Researcher: The target is an MmcQ/YjbR family DNA-binding protein from Pseudomonadota, possibly just one domain of it, and the binder is a 63-residue miniprotein.

Target sequence: MNLKRYNQYCRSKHASTYVNQWGGSDVWKIGGKVFALARVDKNDILGISFKTSEANFYFLREKDNYRPAPYLASRGMLWIQYYDSTLKHSLATDSDPIIDEELAYYLDESYRLVSLNLTKKLQRELGLI

Starting binder: SERRREIEDILAMIAEINPEGKKFIERARARGAPPEVVLKLYPRWAKGIEVTDEDIEREKRAA

The two are predicted to dock like this:
Amino acid sequence: MNLKRYNQYCRSKHASTYVNQWGGSDVWKIGGKVFALARVDKNDILGISFKTSEANFYFLREKDNYRPAPYLASRGMLWIQYYDSTLKHSLATDSDPIIDEELAYYLDESYRLVSLNLTKKLQRELGLI
Amino acid sequence: SERRREIEDILAMIAEINPEGKKFIERARARGAPPEVVLKLYPRWAKGIEVTDEDIEREKRAA
Repeated sequence: MNLKRYNQYCRSKHASTYVNQWGGSDVWKIGGKVFALARVDKNDILGISFKTSEANFYFLREKDNYRPAPYLASRGMLWIQYYDSTLKHSLATDSDPIIDEELAYYLDESYRLVSLNLTKKLQRELGLI
Repeated sequence: SERRREIEDILAMIAEINPEGKKFIERARARGAPPEVVLKLYPRWAKGIEVTDEDIEREKRAA
């Protein structure tokens, strides 16, 4: 998934909001809480970070191109980064539809998990319940 | 400086996303630790290694 597709997909999530924050990260929120962030690093590599279930965290940390999210993964913080060091962002012309579909699943899960931690009042106000 | 700004952005991200990380950052700042010291201690805390107030004071003096 390139940065354009990442932003298009996150924008499609109901009631999502965007901010460019923390030195050039594309940050997506639900109810004021971050469910995804993406940044092109100094190596010209796109990293996409998201929240996971416990099961998905332990599965993904062993999967190629996934790793515990830098700084965010800590005691009970189940955050994963997609990071393919073979794909320079500036050279990317298309994205792999298999990887895009996979990342969409994990972005949906992050959105769901973050939404569930909002107050029920806020969930109702946003039309999530 | 550019480096200090980068560190502040990282600490702000941690503080927004990780409530326990926020508490650690606030505790270290309350003891007068500069951003560089807070970020240097953060990996120890993140791994579950206790970072005491004395550890913070020691790292401040070493900086």

What is the site like?

Modeller: It combines strand residues, including the target's Q21, K29, V34, L37 and W79, with loops bearing W22, Y71, L72, S74, R75 and M77. The binder meets it with helix 1, the following loop and helix 3. All structures and binding outcomes here are computed, not measured.

Researcher: What happens with E16Y, Y42M and W45D together?

Modeller: Predicted binding is greatly reduced. In the starting binder, E16 forms a salt bridge with target K29, Y42 hydrogen-bonds to the backbone of target Y71, and W45 lies against target R75. The variant has no reliable docked position, so its new contacts are unknown.

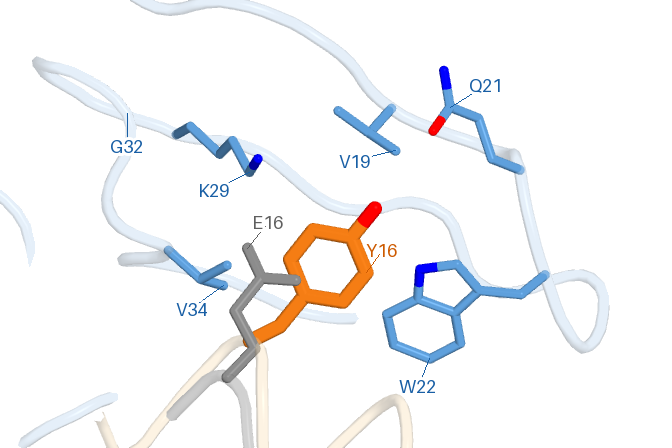
E16Y near target Q21, W22 and K29, with the old side chain gray, the new one orange and target residues blue. The close-ups each come from a single predicted structure, whose polar contacts are dashed; the discussion ignores those that don't recur across predictions.

Researcher: And I10L, A12I and Y42F?

Modeller: The variant is far inferior by the score. Binder L10 and F42 still touch target Y71, and I12 gains packing against target W22. But phenylalanine lacks the hydroxyl for the backbone hydrogen bond, and binder M13 loses target Y71. Either loss may contribute.

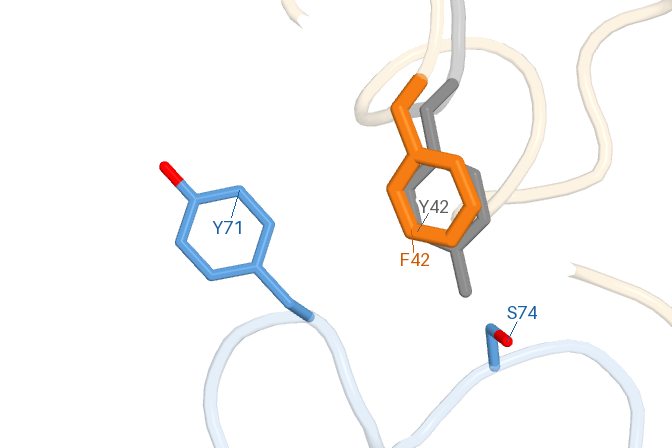
Y42F beside target Y71 and S74.

Researcher: What about M13I alone, in helix 1?

Modeller: The modelled interface deteriorates sharply. Methionine reaches target W22, L37, Y71 and L72, whereas isoleucine misses Y71. Binder I17 also loses target W22. A long, flexible side chain seems to fit here better than a branched one.

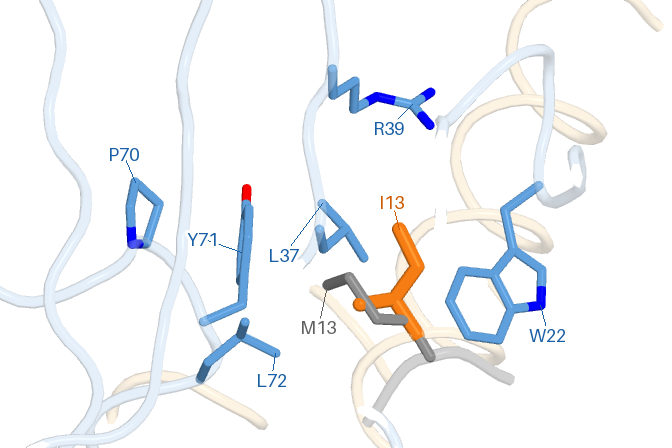
M13I among target W22, L37, Y71 and L72.

Researcher: N18M, in the loop after that helix?

Modeller: Predicted binding is improved. Asparagine hydrogen-bonds to target S74 and touches M77. Methionine gives up the bond but rests against both L72 and M77, and this extra hydrophobic contact probably outweighs the loss. It becomes the best design so far.

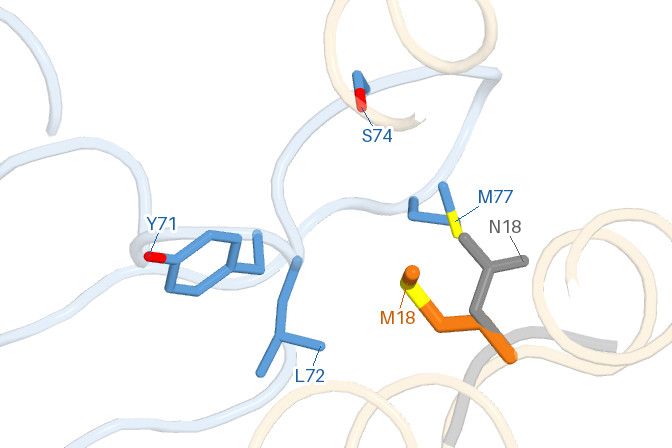
N18M beside target L72, S74 and M77.

Researcher: On that design, what do I10Y, E16W and L39I do?

Modeller: They leave it far inferior by the score, with no dependable placement on the target. Binder I10 and L39 normally flank target Y71, and E16 sits by W22. The larger rings might crowd the interface, but no single mutation can be blamed.

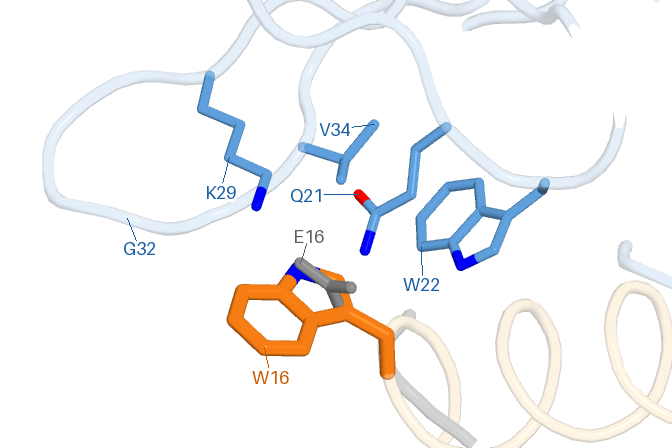
E16W near target Q21, W22 and K29.

Researcher: How about D9N, M18H and A46G?

Modeller: The modelled interface improves. Binder N9 stays against target W22, though its hydrogen bond to the G23 backbone goes. Binder H18 keeps methionine's contacts and adds a hydrogen bond to the backbone of target S74. In helix 3, G46 makes a backbone-to-backbone bond with target R75, perhaps because dropping the methyl group allows a closer approach, and binder Y42 gains contact with target S74. The credit can't be divided, and all three mutations carry forward in the best design so far.

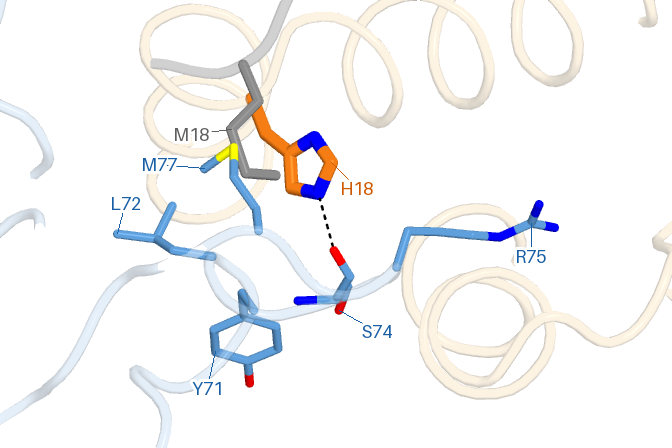
M18H beside target L72, S74 and M77.

Researcher: From there, H18D?

Modeller: Predicted binding is heavily reduced. Aspartate forms a salt bridge with target R75 but gives up L72 and the S74 backbone bond. Binder M13 also loses target Y71, and Y42 loses its hydrogen bond. The new charge pair apparently can't repay the disturbed fit along this target loop.

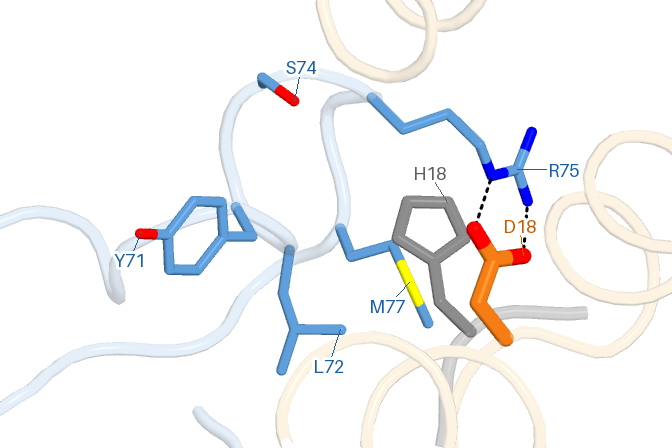
H18D among target L72, S74, R75 and M77.

Researcher: What does E16Y do by itself?

Modeller: Predicted binding is essentially unchanged, and the mutation isn't kept. The target K29 salt bridge and Q21 hydrogen bond go, but tyrosine lies against W22, K29 and V34 and hydrogen-bonds to K29 and the G32 backbone. That looks like an even trade, suggesting that the earlier variant with E16Y suffered from its other mutations or their combination.

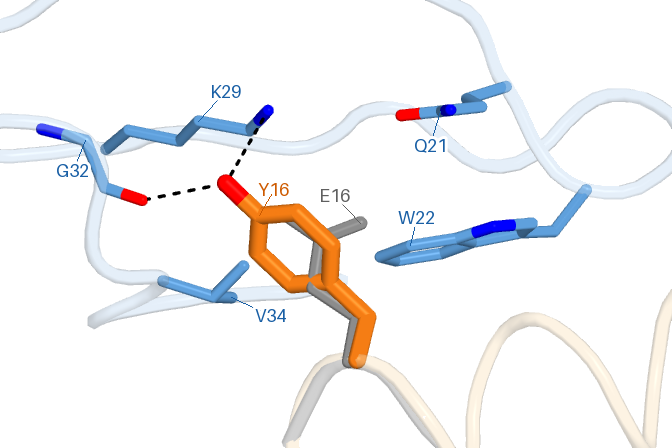
E16Y with target W22, K29, G32 and V34.

Researcher: A12I, I14V and P19L?

Modeller: This variant is much inferior by the score. Binder I12 gains target W22, but the shorter V14 only grazes target Y71, and L19 finds no lasting contact. Thinner packing around Y71 could be responsible, as could losing proline's backbone constraint in helix 2.

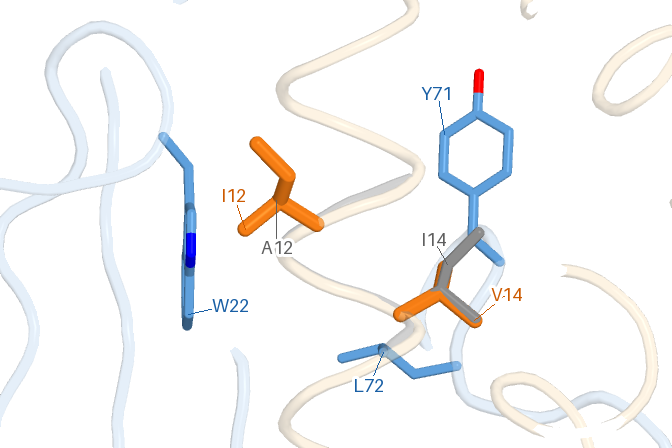
I14V and A12I near target W22, Y71 and L72.

Researcher: H18N, P43I and W45Y?

Modeller: The modelled interface deteriorates. Binder N18 hydrogen-bonds to target S74 and the L72 backbone but no longer packs against L72. In helix 3, I43 gains target Y71 and Y45 preserves the R75 contacts, while G46 loses its backbone bond. The gains apparently don't cover the losses.

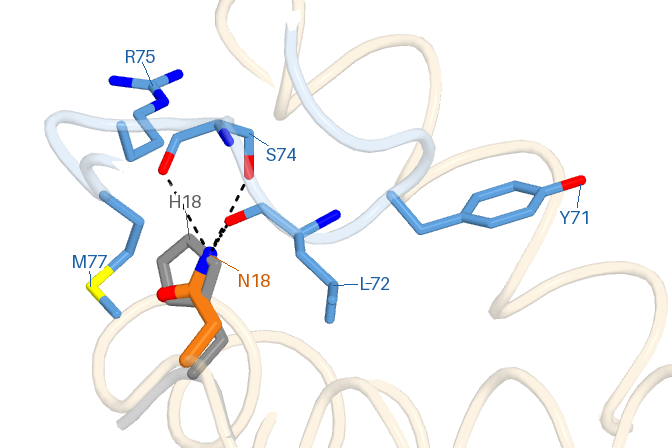
H18N beside target L72, S74 and M77.

Researcher: What about M13L, W45D and G46S?

Modeller: Predicted binding is reduced by a wide margin. Binder L13 touches target L37 but, like isoleucine, misses Y71. Binder D45 trades tryptophan's broad contact with target R75 for a salt bridge, and S46 loses glycine's backbone bond. Again, pairing a charge with R75 doesn't rescue the variant.

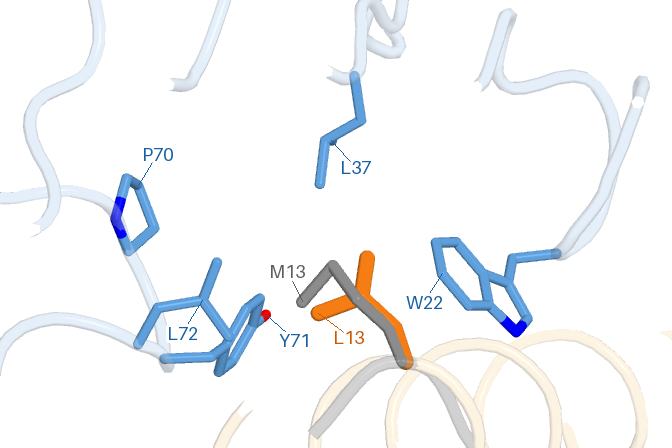
M13L among target W22, L37, Y71 and L72.

Researcher: E16N, L39R and W45L?

Modeller: By the score it is far inferior, and no trustworthy complex emerges. Binder R39 puts a charge where leucine meets target Y71, L45 removes the ring that covers target R75, and N16 can't form a salt bridge with target K29. Their separate costs are unknown.

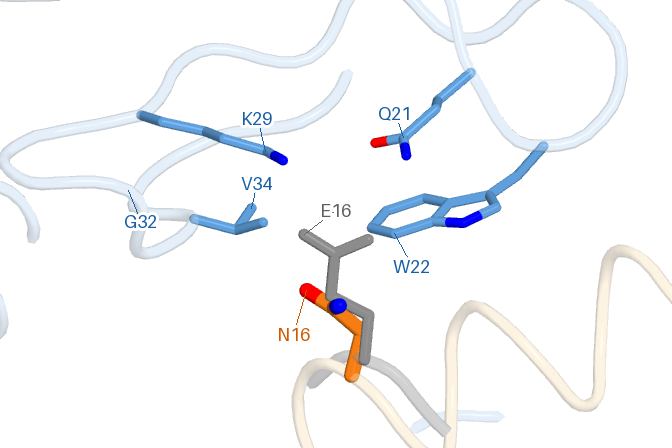
E16N near target Q21, W22 and K29.

Researcher: And M13V?

Modeller: Predicted binding is reduced. Valine keeps target W22 and L72 but falls short of Y71, and binder I17 loses target W22. This supports the idea that methionine's reach matters, though the contacts don't explain why valine costs less than isoleucine did.

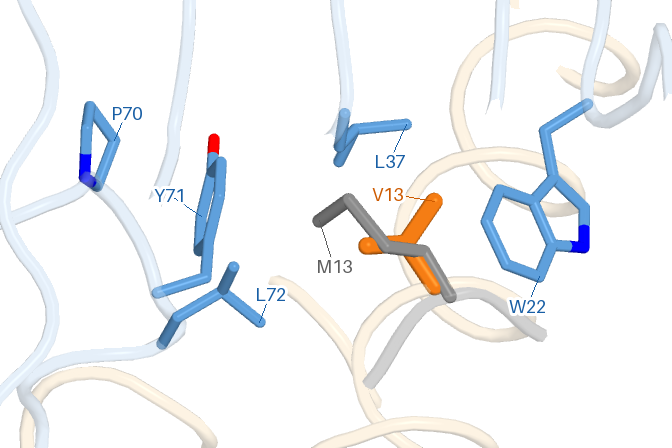
M13V among target W22, Y71 and L72.

Researcher: P19R, Y42L and G46K?

Modeller: The modelled interface deteriorates severely. Binder L42 has none of tyrosine's steady contacts with target Y71 and S74. Binder K46 touches target S74 but loses the R75 backbone bond, and R19 makes no stable contact. A weaker hold by helix 3 is a plausible cause.

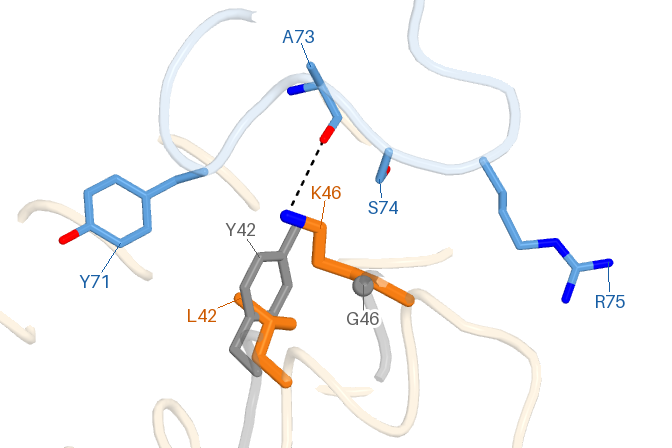
G46K and Y42L near target Y71, S74 and R75.

Researcher: What happens with E16D?

Modeller: It is about level by the score and isn't adopted. The shorter acid still touches target W22 but loses both the Q21 hydrogen bond and the K29 salt bridge. Those links seem to add little, perhaps because water competes for them.

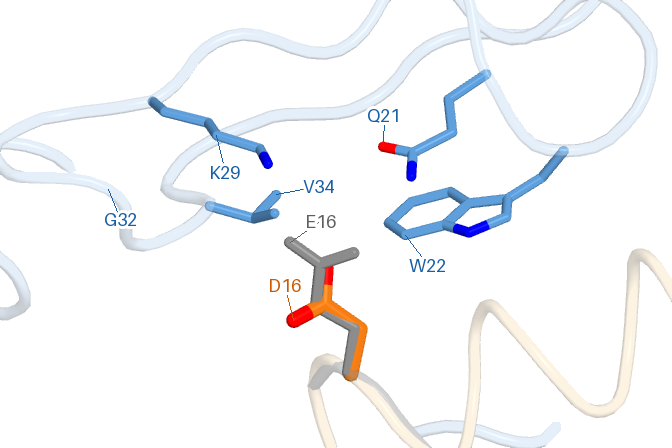
E16D beside target Q21, W22 and K29.

Researcher: I10T, A12E and Y42I?

Modeller: Predicted binding is reduced. Binder T10 still meets target Y71, and E12, like alanine, only brushes W22. Binder I42 loses tyrosine's hydrogen bond and most of its packing, and G46 loses its bond to target R75. That fits a preference for tyrosine at 42, without isolating it.

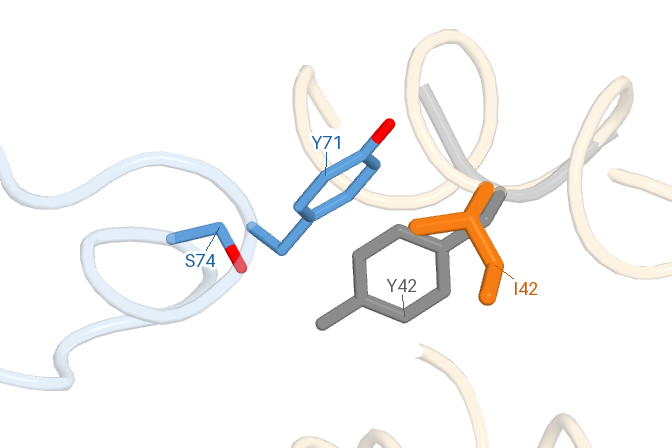
Y42I beside target Y71 and S74.

Researcher: W45D, G46K and G48H?

Modeller: The variant is far inferior by the score. Binder D45 and K46 merely skim the target, losing both backbone bonds to its R75 along with tryptophan's packing. H48, in the loop after helix 3, makes no steady contact. This end of the binder appears to let go.

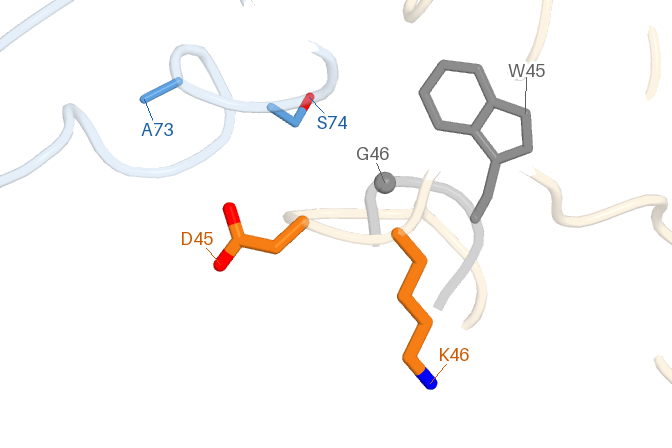
W45D and G46K near target A73 and S74, with the old binder laid onto the new pose.

Researcher: How does I17F fare, in helix 1?

Modeller: The modelled interface deteriorates greatly. Phenylalanine keeps isoleucine's contacts with target W22, V34, L72 and W79 and adds L37, while binder H18 loses target L72. The contacts alone hardly explain such a drop, but the ring may be too bulky for this pocket.

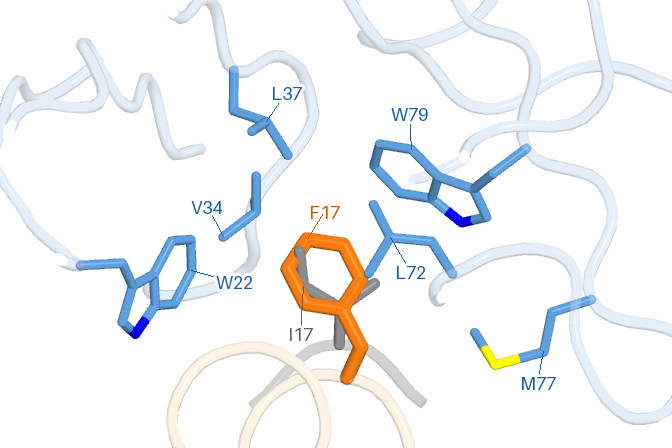
I17F among target W22, V34, L37, L72 and W79.

Researcher: E16H, H18D and G48D?

Modeller: Predicted binding is strongly reduced. Binder H16 retains only target W22, and D48 has no lasting contact. Binder D18 again pairs with target R75 and leaves L72, while binder M13 and Y42 lose their packing and hydrogen bond, respectively, with target Y71. This echoes H18D alone, which may account for much of the drop.

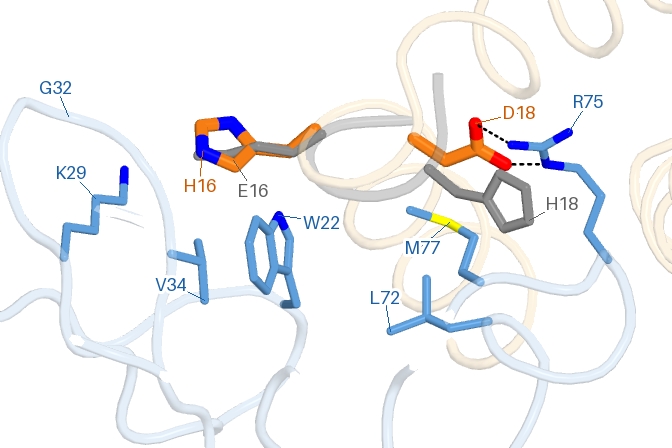
E16H and H18D with target W22, K29, L72, R75 and M77.

Researcher: Which design is best overall?

Modeller: The one with D9N, N18H and A46G relative to the start. Its predicted binding is greatly improved, and its interface is modelled with confidence.

Final binder: SERRREIENILAMIAEIHPEGKKFIERARARGAPPEVVLKLYPRWGKGIEVTDEDIEREKRAA

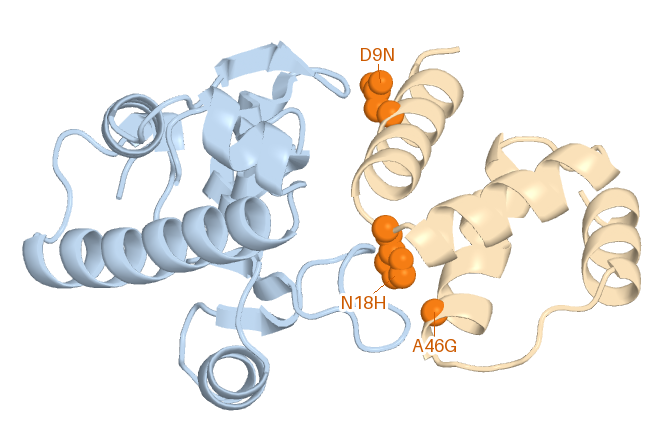
The final complex, with the target pale blue, the binder pale orange and side chains that differ from the start as orange spheres.

Researcher: So what does this target want from a binder?

Modeller: The predictions favor a closely fitted hydrophobic core: flexible methionine at binder position 13, spanning target W22, Y71 and L72, and isoleucine at 17 against W22, V34, L72 and W79. Position 18 does best with a residue that packs against target L72 and M77, such as histidine, which also bonds to the S74 backbone. Position 16 tolerates glutamate, aspartate or tyrosine.

On evidence from combined mutations, they also favor binder I10, I14 and L39 around target Y71, Y42 bonding to that residue's backbone, and W45 and G46 holding target R75. They disfavor branched residues at 13, a bulky ring at 17, and aspartates that trade packing for a salt bridge with target R75.